Biochemist: The target is a tail assembly chaperone from Thermodesulfobacteriota: MSQRKFRRAQQKSGKPQSQPQPSPSTTHQPSVQALVWYKEEHWLTLKEMFVDGDMLPASFDDWLTRAEKMKKDAEAAGDAVIKVFIDPETFPGWCESKGLPMDSEARSQLAIEVAQAQSFSV

The starting antibody Fv, numbered sequentially along each chain, is: VH: QVQLVQSGAEVKKPGSSVKVSCKASGYTFNIASISWVRQAPGQGLEWMGRINPNYGSTNYAQKFQGRVTITADKSTSTAYMELSSLRSEDTAVYYCARPDLLFDGPNSLGYWGQGTTVTVSS VL: QSVLTQPPSASGTPGQRVTISCSGSSSNFGDLWINWYQQLPGTAPKLLIYDDKYRPRGVPDRFSGSKSGTSASLAISGLQSEDEADYYCAAWIKKTYAWVFGGGIKLTVL

The predicted pose of the binder on its target:
Amino acid sequence: MSQRKFRRAQQKSGKPQSQPQPSPSTTHQPSVQALVWYKEEHWLTLKEMFVDGDMLPASFDDWLTRAEKMKKDAEAAGDAVIKVFIDPETFPGWCESKGLPMDSEARSQLAIEVAQAQSFSV
Amino acid sequence: QVQLVQSGAEVKKPGSSVKVSCKASGYTFNIASISWVRQAPGQGLEWMGRINPNYGSTNYAQKFQGRVTITADKSTSTAYMELSSLRSEDTAVYYCARPDLLFDGPNSLGYWGQGTTVTVSS
Amino acid sequence: QSVLTQPPSASGTPGQRVTISCSGSSSNFGDLWINWYQQLPGTAPKLLIYDDKYRPRGVPDRFSGSKSGTSASLAISGLQSEDEADYYCAAWIKKTYAWVFGGGIKLTVL
Repeated sequence: MSQRKFRRAQQKSGKPQSQPQPSPSTTHQPSVQALVWYKEEHWLTLKEMFVDGDMLPASFDDWLTRAEKMKKDAEAAGDAVIKVFIDPETFPGWCESKGLPMDSEARSQLAIEVAQAQSFSV
Repeated sequence: QVQLVQSGAEVKKPGSSVKVSCKASGYTFNIASISWVRQAPGQGLEWMGRINPNYGSTNYAQKFQGRVTITADKSTSTAYMELSSLRSEDTAVYYCARPDLLFDGPNSLGYWGQGTTVTVSS
Repeated sequence: QSVLTQPPSASGTPGQRVTISCSGSSSNFGDLWINWYQQLPGTAPKLLIYDDKYRPRGVPDRFSGSKSGTSASLAISGLQSEDEADYYCAAWIKKTYAWVFGGGIKLTVL
């Protein structure tokens, strides 16, 4: 559960409404989450292509269930989510240009770069 | 190949501050958060907080809110944890850790630094 | 914010199968992804199991994880003397972006 002179960070709603917060944010501040995503038609091709494909769930549906939960939980914590789709036509060339194996760390780096490119100045 | 190398042992007086460094190598620094976890002698693991080096956003455990500051310097691939107003009960080994990025998300702490012993004594 | 509870110790003999437990409140436990860590004396923790049941590469298949109801388990089959260590369950609490660790179980191999 939660408490008292320390406040519920979300106060009842937790949204920045008309009332300023009596204290600064405590445990989490909103951010942008770039999440690696896959289209179903790409799933088997990408899984075979990745050097770590055996670490991914056996089926797309199992992966999607987990990915949607991850997205939902990030949004509930106040983060904006950017889905970054890995494209089997372009991902190998991108990895080669970076000198990276086709693995989860390369996918995360691509996701961050794509999300940054989509952000205009703040 | 991923390595997290921490600064050396510290002896501190009550009321002072300590700043522990965690230098990352073997990967692109901004793709994964850095967490800090401590362990008092004979006790369990206690998570303190994390930083997302890409966005600079932080999350702190409520117990440490107001005393801990976690920062990152992308130019040196180094994260820092500073704990202020030290007490004898802050005597512990302090670890940095990052996710393994399994399932393309921060679902685990798969890489750990060697630990930094901080002793707080009068 | 969930509290993960572990008994303080467990024991077994070489060759046995032992089960190490971790429990939490029923309201949110099913939504948690439970990780397991091994910590040998004087060393940093090592990830054994992530997301309830999956093994990273290099972790032997005699380590297995499961979760049911308000309890998660780490099973170690073919127990070896090298398995004597502290074992922690942990979960990422997505609402607060925080890790929570269980209190740890000291496993003694007799």

Structural biologist: All structures and effects on binding here are a prediction model's presumably reasonable guesses, not measurements.

Biochemist: What does heavy F103->V do in CDR-H3?

Structural biologist: Predicted affinity falls. The phenylalanine rests against target L56, P57 and R66, while the valine candidate has no reliable pose. Valine is probably too short to cover that patch.

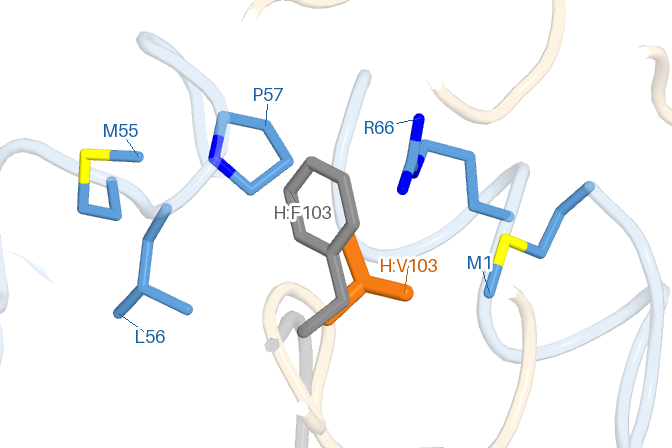
Heavy F103->V, old side chain gray and new orange, with target residues including L56, P57 and R66 in blue. Only one of the repeated predictions is pictured each time, with dashes for its possible hydrogen bonds; only those that persist from model to model count as bonds in the text.

Biochemist: And light R57->Y, in CDR-L2?

Structural biologist: It scores below the start. Arginine forms a salt bridge with target D54 and a hydrogen bond to the target V51 backbone. Neutral tyrosine keeps neither, only grazing target M55 in a shifted pose.

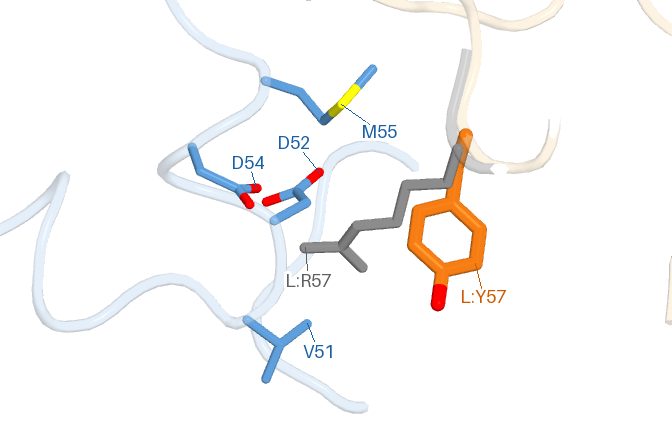
Light R57->Y with target V51, D54 and M55.

Biochemist: What about light Y97->T in CDR-L3?

Structural biologist: It ranks about level. Tyrosine lies against target H28 and hydrogen-bonds to target D79; with threonine, the pose moves and no lasting contact replaces them. Those contacts seem dispensable, though we keep tyrosine.

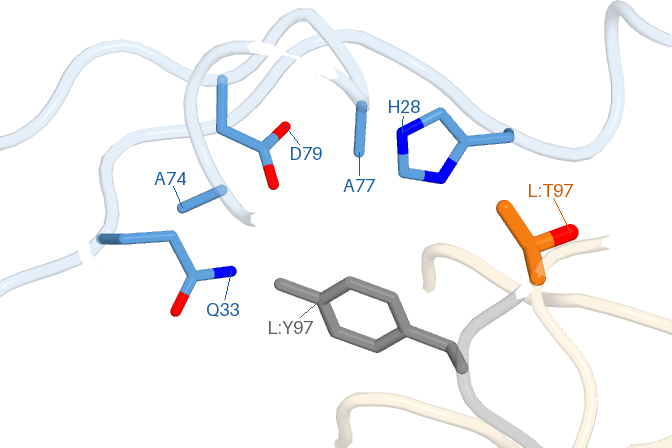
Light Y97->T with target H28, A77 and D79.

Biochemist: How does light D31->R fare in CDR-L1?

Structural biologist: The modelled interaction gets much weaker. The aspartate's backbone hydrogen-bonds to target K69, and with arginine the binder's placement becomes uncertain. A positive charge beside that lysine may be repelled.

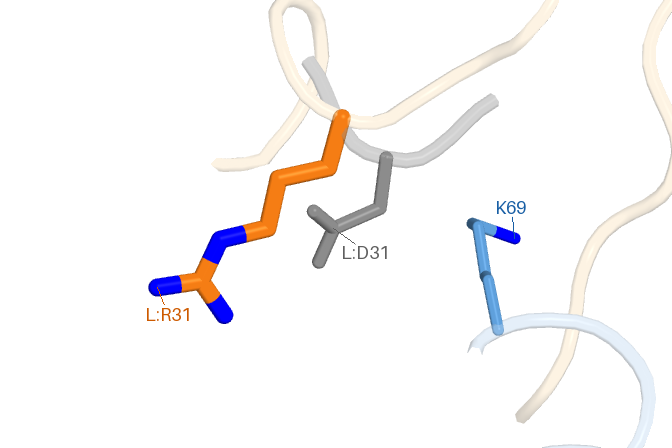
Light D31->R with target K69.

Biochemist: Back in CDR-L3, what about light Y97->F?

Structural biologist: Predicted affinity is essentially unchanged, so tyrosine stays. Without the hydroxyl, the bond to target D79 goes, but the ring meets target H28 and A77. The pose also adjusts, bringing heavy N107 against target R66.

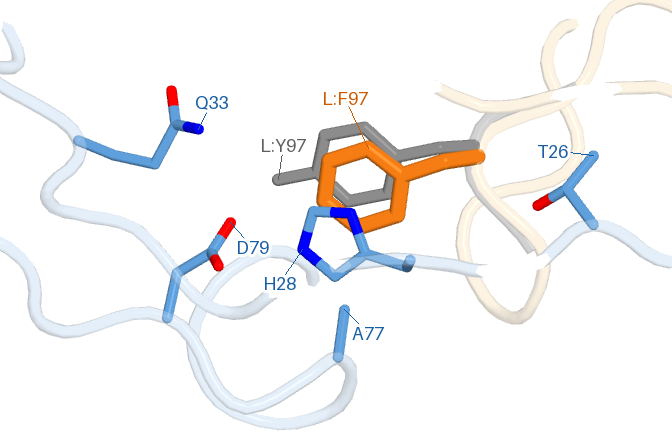
Light Y97->F with target H28, A77 and D79, the old binder overlaid on the new pose.

Biochemist: What happens with heavy L101->S in CDR-H3?

Structural biologist: It ranks far lower. Leucine only brushes target S104, E105 and S108, yet serine leaves no dependable pose. Such light contacts don't explain the drop; perhaps leucine supports the loop's shape.

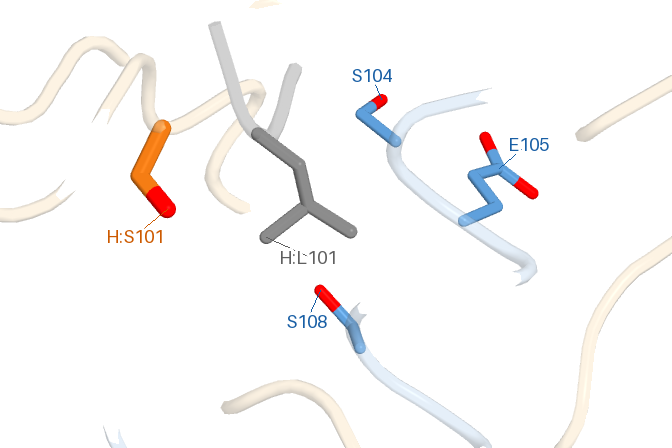
Heavy L101->S overlaid on the earlier pose, with target S104, E105 and S108.

Biochemist: And heavy I31->T, in CDR-H1?

Structural biologist: That is expected to hurt badly. Isoleucine nestles against a target helix at E105, S108, Q109 and I112, whereas the threonine candidate cannot be placed with confidence. A smaller, more polar side chain probably covers that surface poorly.

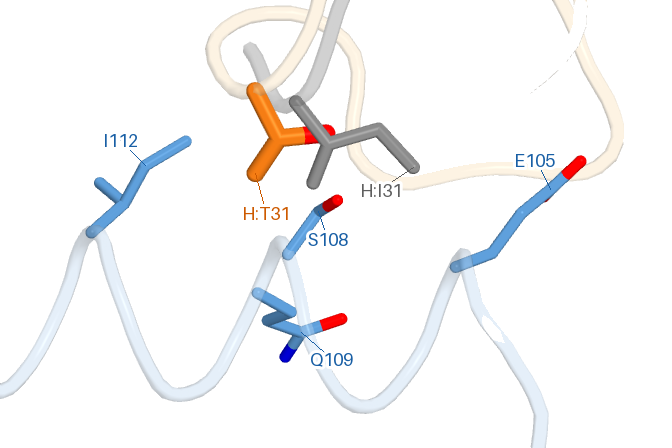
Heavy I31->T overlaid on the earlier pose, with target E105, S108, Q109 and I112.

Biochemist: Where does heavy D104->L, in CDR-H3, rank?

Structural biologist: Lower than the start. Aspartate touches target V36, hydrogen-bonds to target Y38 and pairs with target R107. Leucine settles instead against target R66, A67 and M70. The rearranged complex gains some contacts, but loses the salt bridge from light D51 to target R66 and puts positive light K53 near that arginine. Hydrophobic contact apparently cannot replace the polar anchoring.

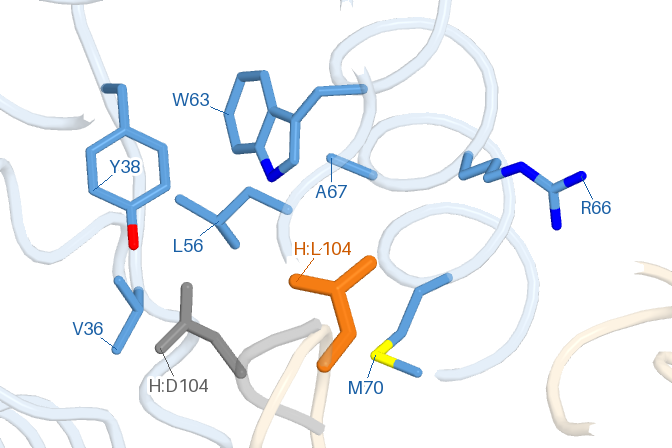
Heavy D104->L with target V36, Y38, R66, A67 and M70.

Biochemist: What does heavy N54->V do in CDR-H2?

Structural biologist: It scores about the same and isn't kept. As the pose shifts, a hydrogen bond to target Q116 gives way to nonpolar contact with target I112, plausibly an even trade.

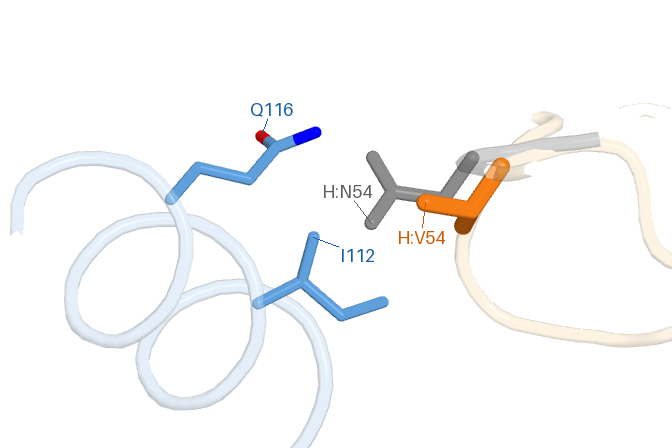
Heavy N54->V with target I112 and Q116.

Biochemist: And heavy G105->S, in CDR-H3?

Structural biologist: Predicted affinity rises, making this candidate the running best. Glycine and serine both just skim target M70, so the local contact doesn't explain it. The pose changes, however, and light Y54 now leans on target R66 and hydrogen-bonds to it. Serine, being less flexible than glycine, may steady the loop.

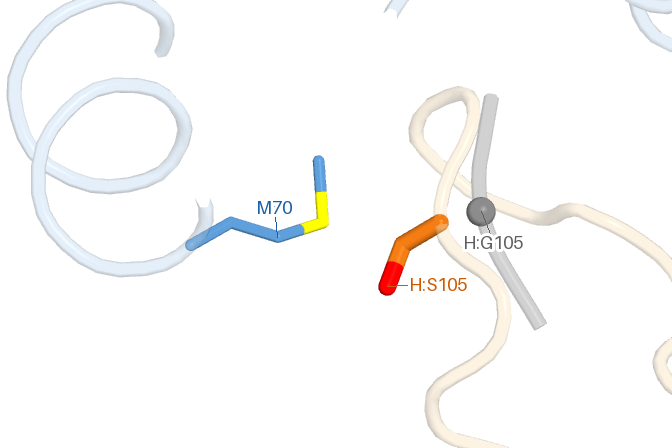
Heavy G105->S with target M70.

Biochemist: With that serine carried forward, what about heavy R98->Y in CDR-H3?

Structural biologist: It scores far below the running best. Arginine makes a salt bridge with target E105, which uncharged tyrosine cannot reproduce, and no trustworthy pose emerges.

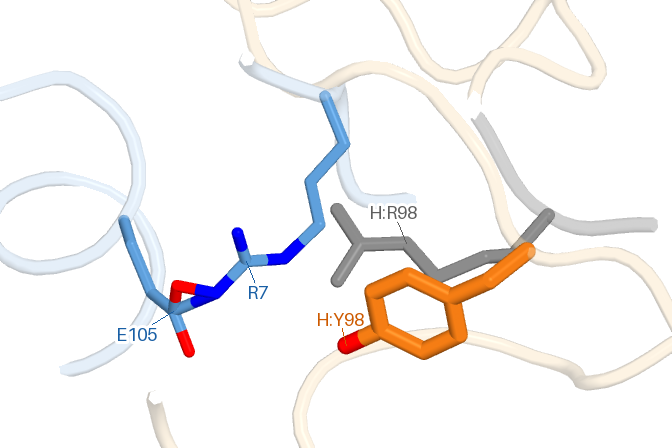
Heavy R98->Y with target R7 and E105.

Biochemist: How about heavy N107->D in the same loop?

Structural biologist: The modelled interaction gets weaker. Asparagine hardly reaches target M70, while aspartate gains a salt bridge with target R66. But a backbone hydrogen bond from heavy L101 to target S104 disappears. The new pair may not repay the cost of taking a charge out of water.

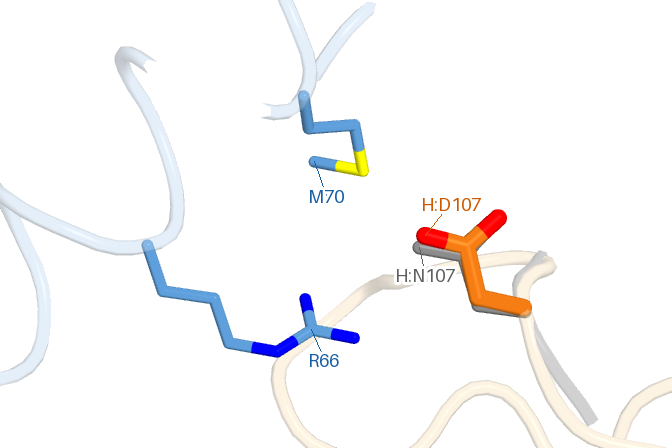
Heavy N107->D with target R66 and M70.

Biochemist: What comes of heavy Y55->F in CDR-H2?

Structural biologist: It roughly ties with the running best, which stays. Tyrosine contacts target V32; phenylalanine merely grazes target Q116 in an altered pose. Light Y97 gains a hydrogen bond to target Q33, while heavy L101 loses its bond to target S104 and light Y54 lets go of target R66. Neither lost interaction therefore looks essential.

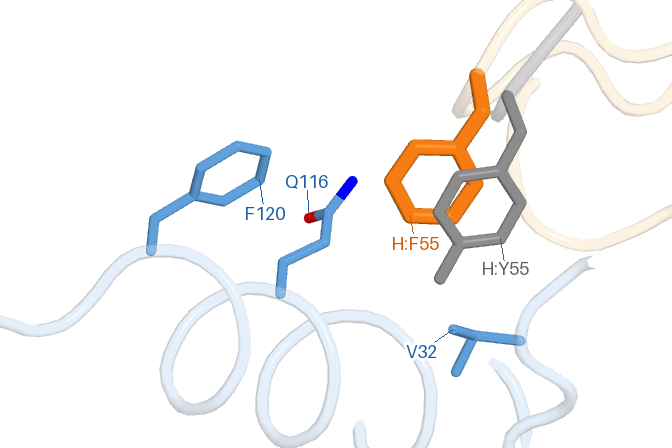
Heavy Y55->F with target V32, Q116 and F120.

Biochemist: Returning to CDR-H3, what does heavy D104->P do?

Structural biologist: Predicted affinity falls steeply. The aspartate's contacts with target V36, Y38 and R107 vanish, and proline sits against target A67. In the shifted pose, heavy L102 reaches target L56, but heavy L101 loses its bond to target S104 and heavy F103 leaves target M55. Besides removing the charge, proline may distort the loop.

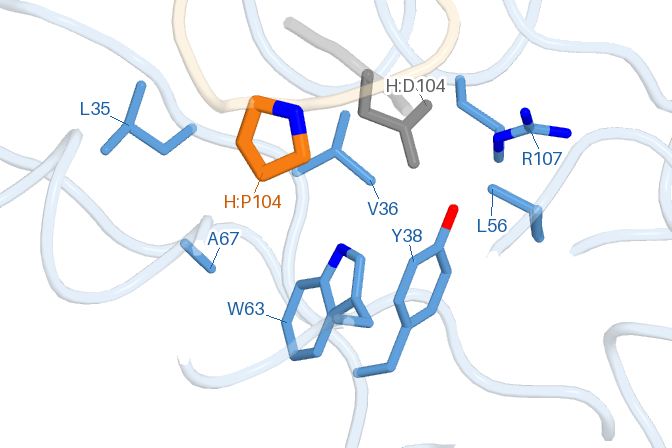
Heavy D104->P with target V36, Y38, A67 and R107.

Biochemist: And heavy R98->N, in that loop too?

Structural biologist: It ranks far lower. The salt bridge to target E105 is gone and the pose is uncertain. Neither a large aromatic nor a small polar residue substitutes, suggesting that arginine's charge and reach matter.

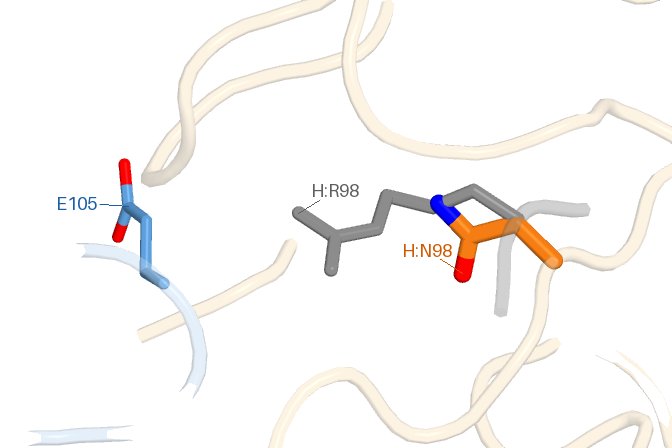
Heavy R98->N with target E105.

Biochemist: What about light D51->Q in CDR-L2?

Structural biologist: This mutation is expected to help, and it joins the running best. A salt bridge with target R66 becomes a hydrogen bond. The pose moves, light K53 approaches the like-charged target R66, and light R57 loses its bond to the target V51 backbone. Those changes sound unfavorable and don't account for the gain; possibly the longer glutamine lets the binder sit more comfortably.

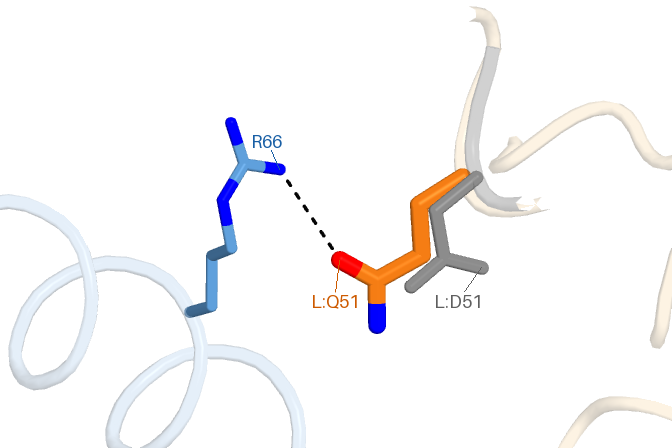
Light D51->Q with target R66.

Biochemist: Which candidate is best overall?

Structural biologist: The one carrying heavy G105->S and light D51->Q, which ranks far higher than the start and has a confidently predicted interface: VH: QVQLVQSGAEVKKPGSSVKVSCKASGYTFNIASISWVRQAPGQGLEWMGRINPNYGSTNYAQKFQGRVTITADKSTSTAYMELSSLRSEDTAVYYCARPDLLFDSPNSLGYWGQGTTVTVSS VL: QSVLTQPPSASGTPGQRVTISCSGSSSNFGDLWINWYQQLPGTAPKLLIYQDKYRPRGVPDRFSGSKSGTSASLAISGLQSEDEADYYCAAWIKKTYAWVFGGGIKLTVL

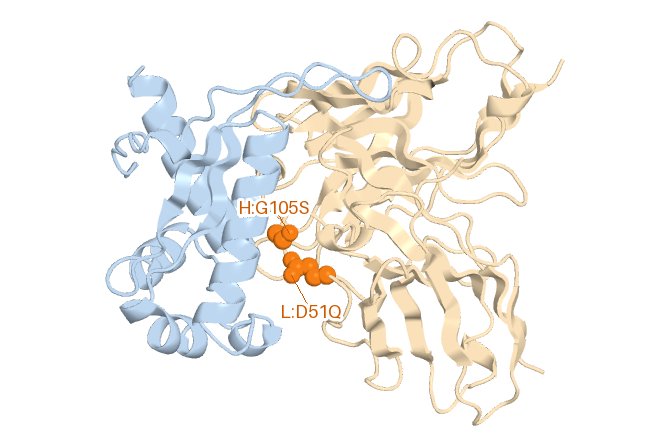
The final complex, target pale blue and binder pale orange, with heavy G105->S and light D51->Q as orange spheres.

Biochemist: So what does this target want from a binder?

Structural biologist: The predictions favor matched charges at specific places: heavy R98 for target E105, heavy D104 for target R107, light R57 for target D54, and light D31 for target K69, a salt bridge in the final model. They also favor sizeable hydrophobic side chains, with heavy I31 and L101 along the target helix spanning S104 to I112, and heavy F103 over target L56, P57 and R66.

Serine is preferred to glycine at heavy 105, and glutamine to aspartate at light 51. Heavy 54, heavy 55 and light 97 tolerate the substitutions tried. The predictions argue against shrinking the hydrophobic anchors, removing or reversing those matched charges, or placing proline at heavy 104. Nor does every salt bridge pay: facing target R66, a neutral amide ranks higher than aspartate at both light 51 and heavy 107.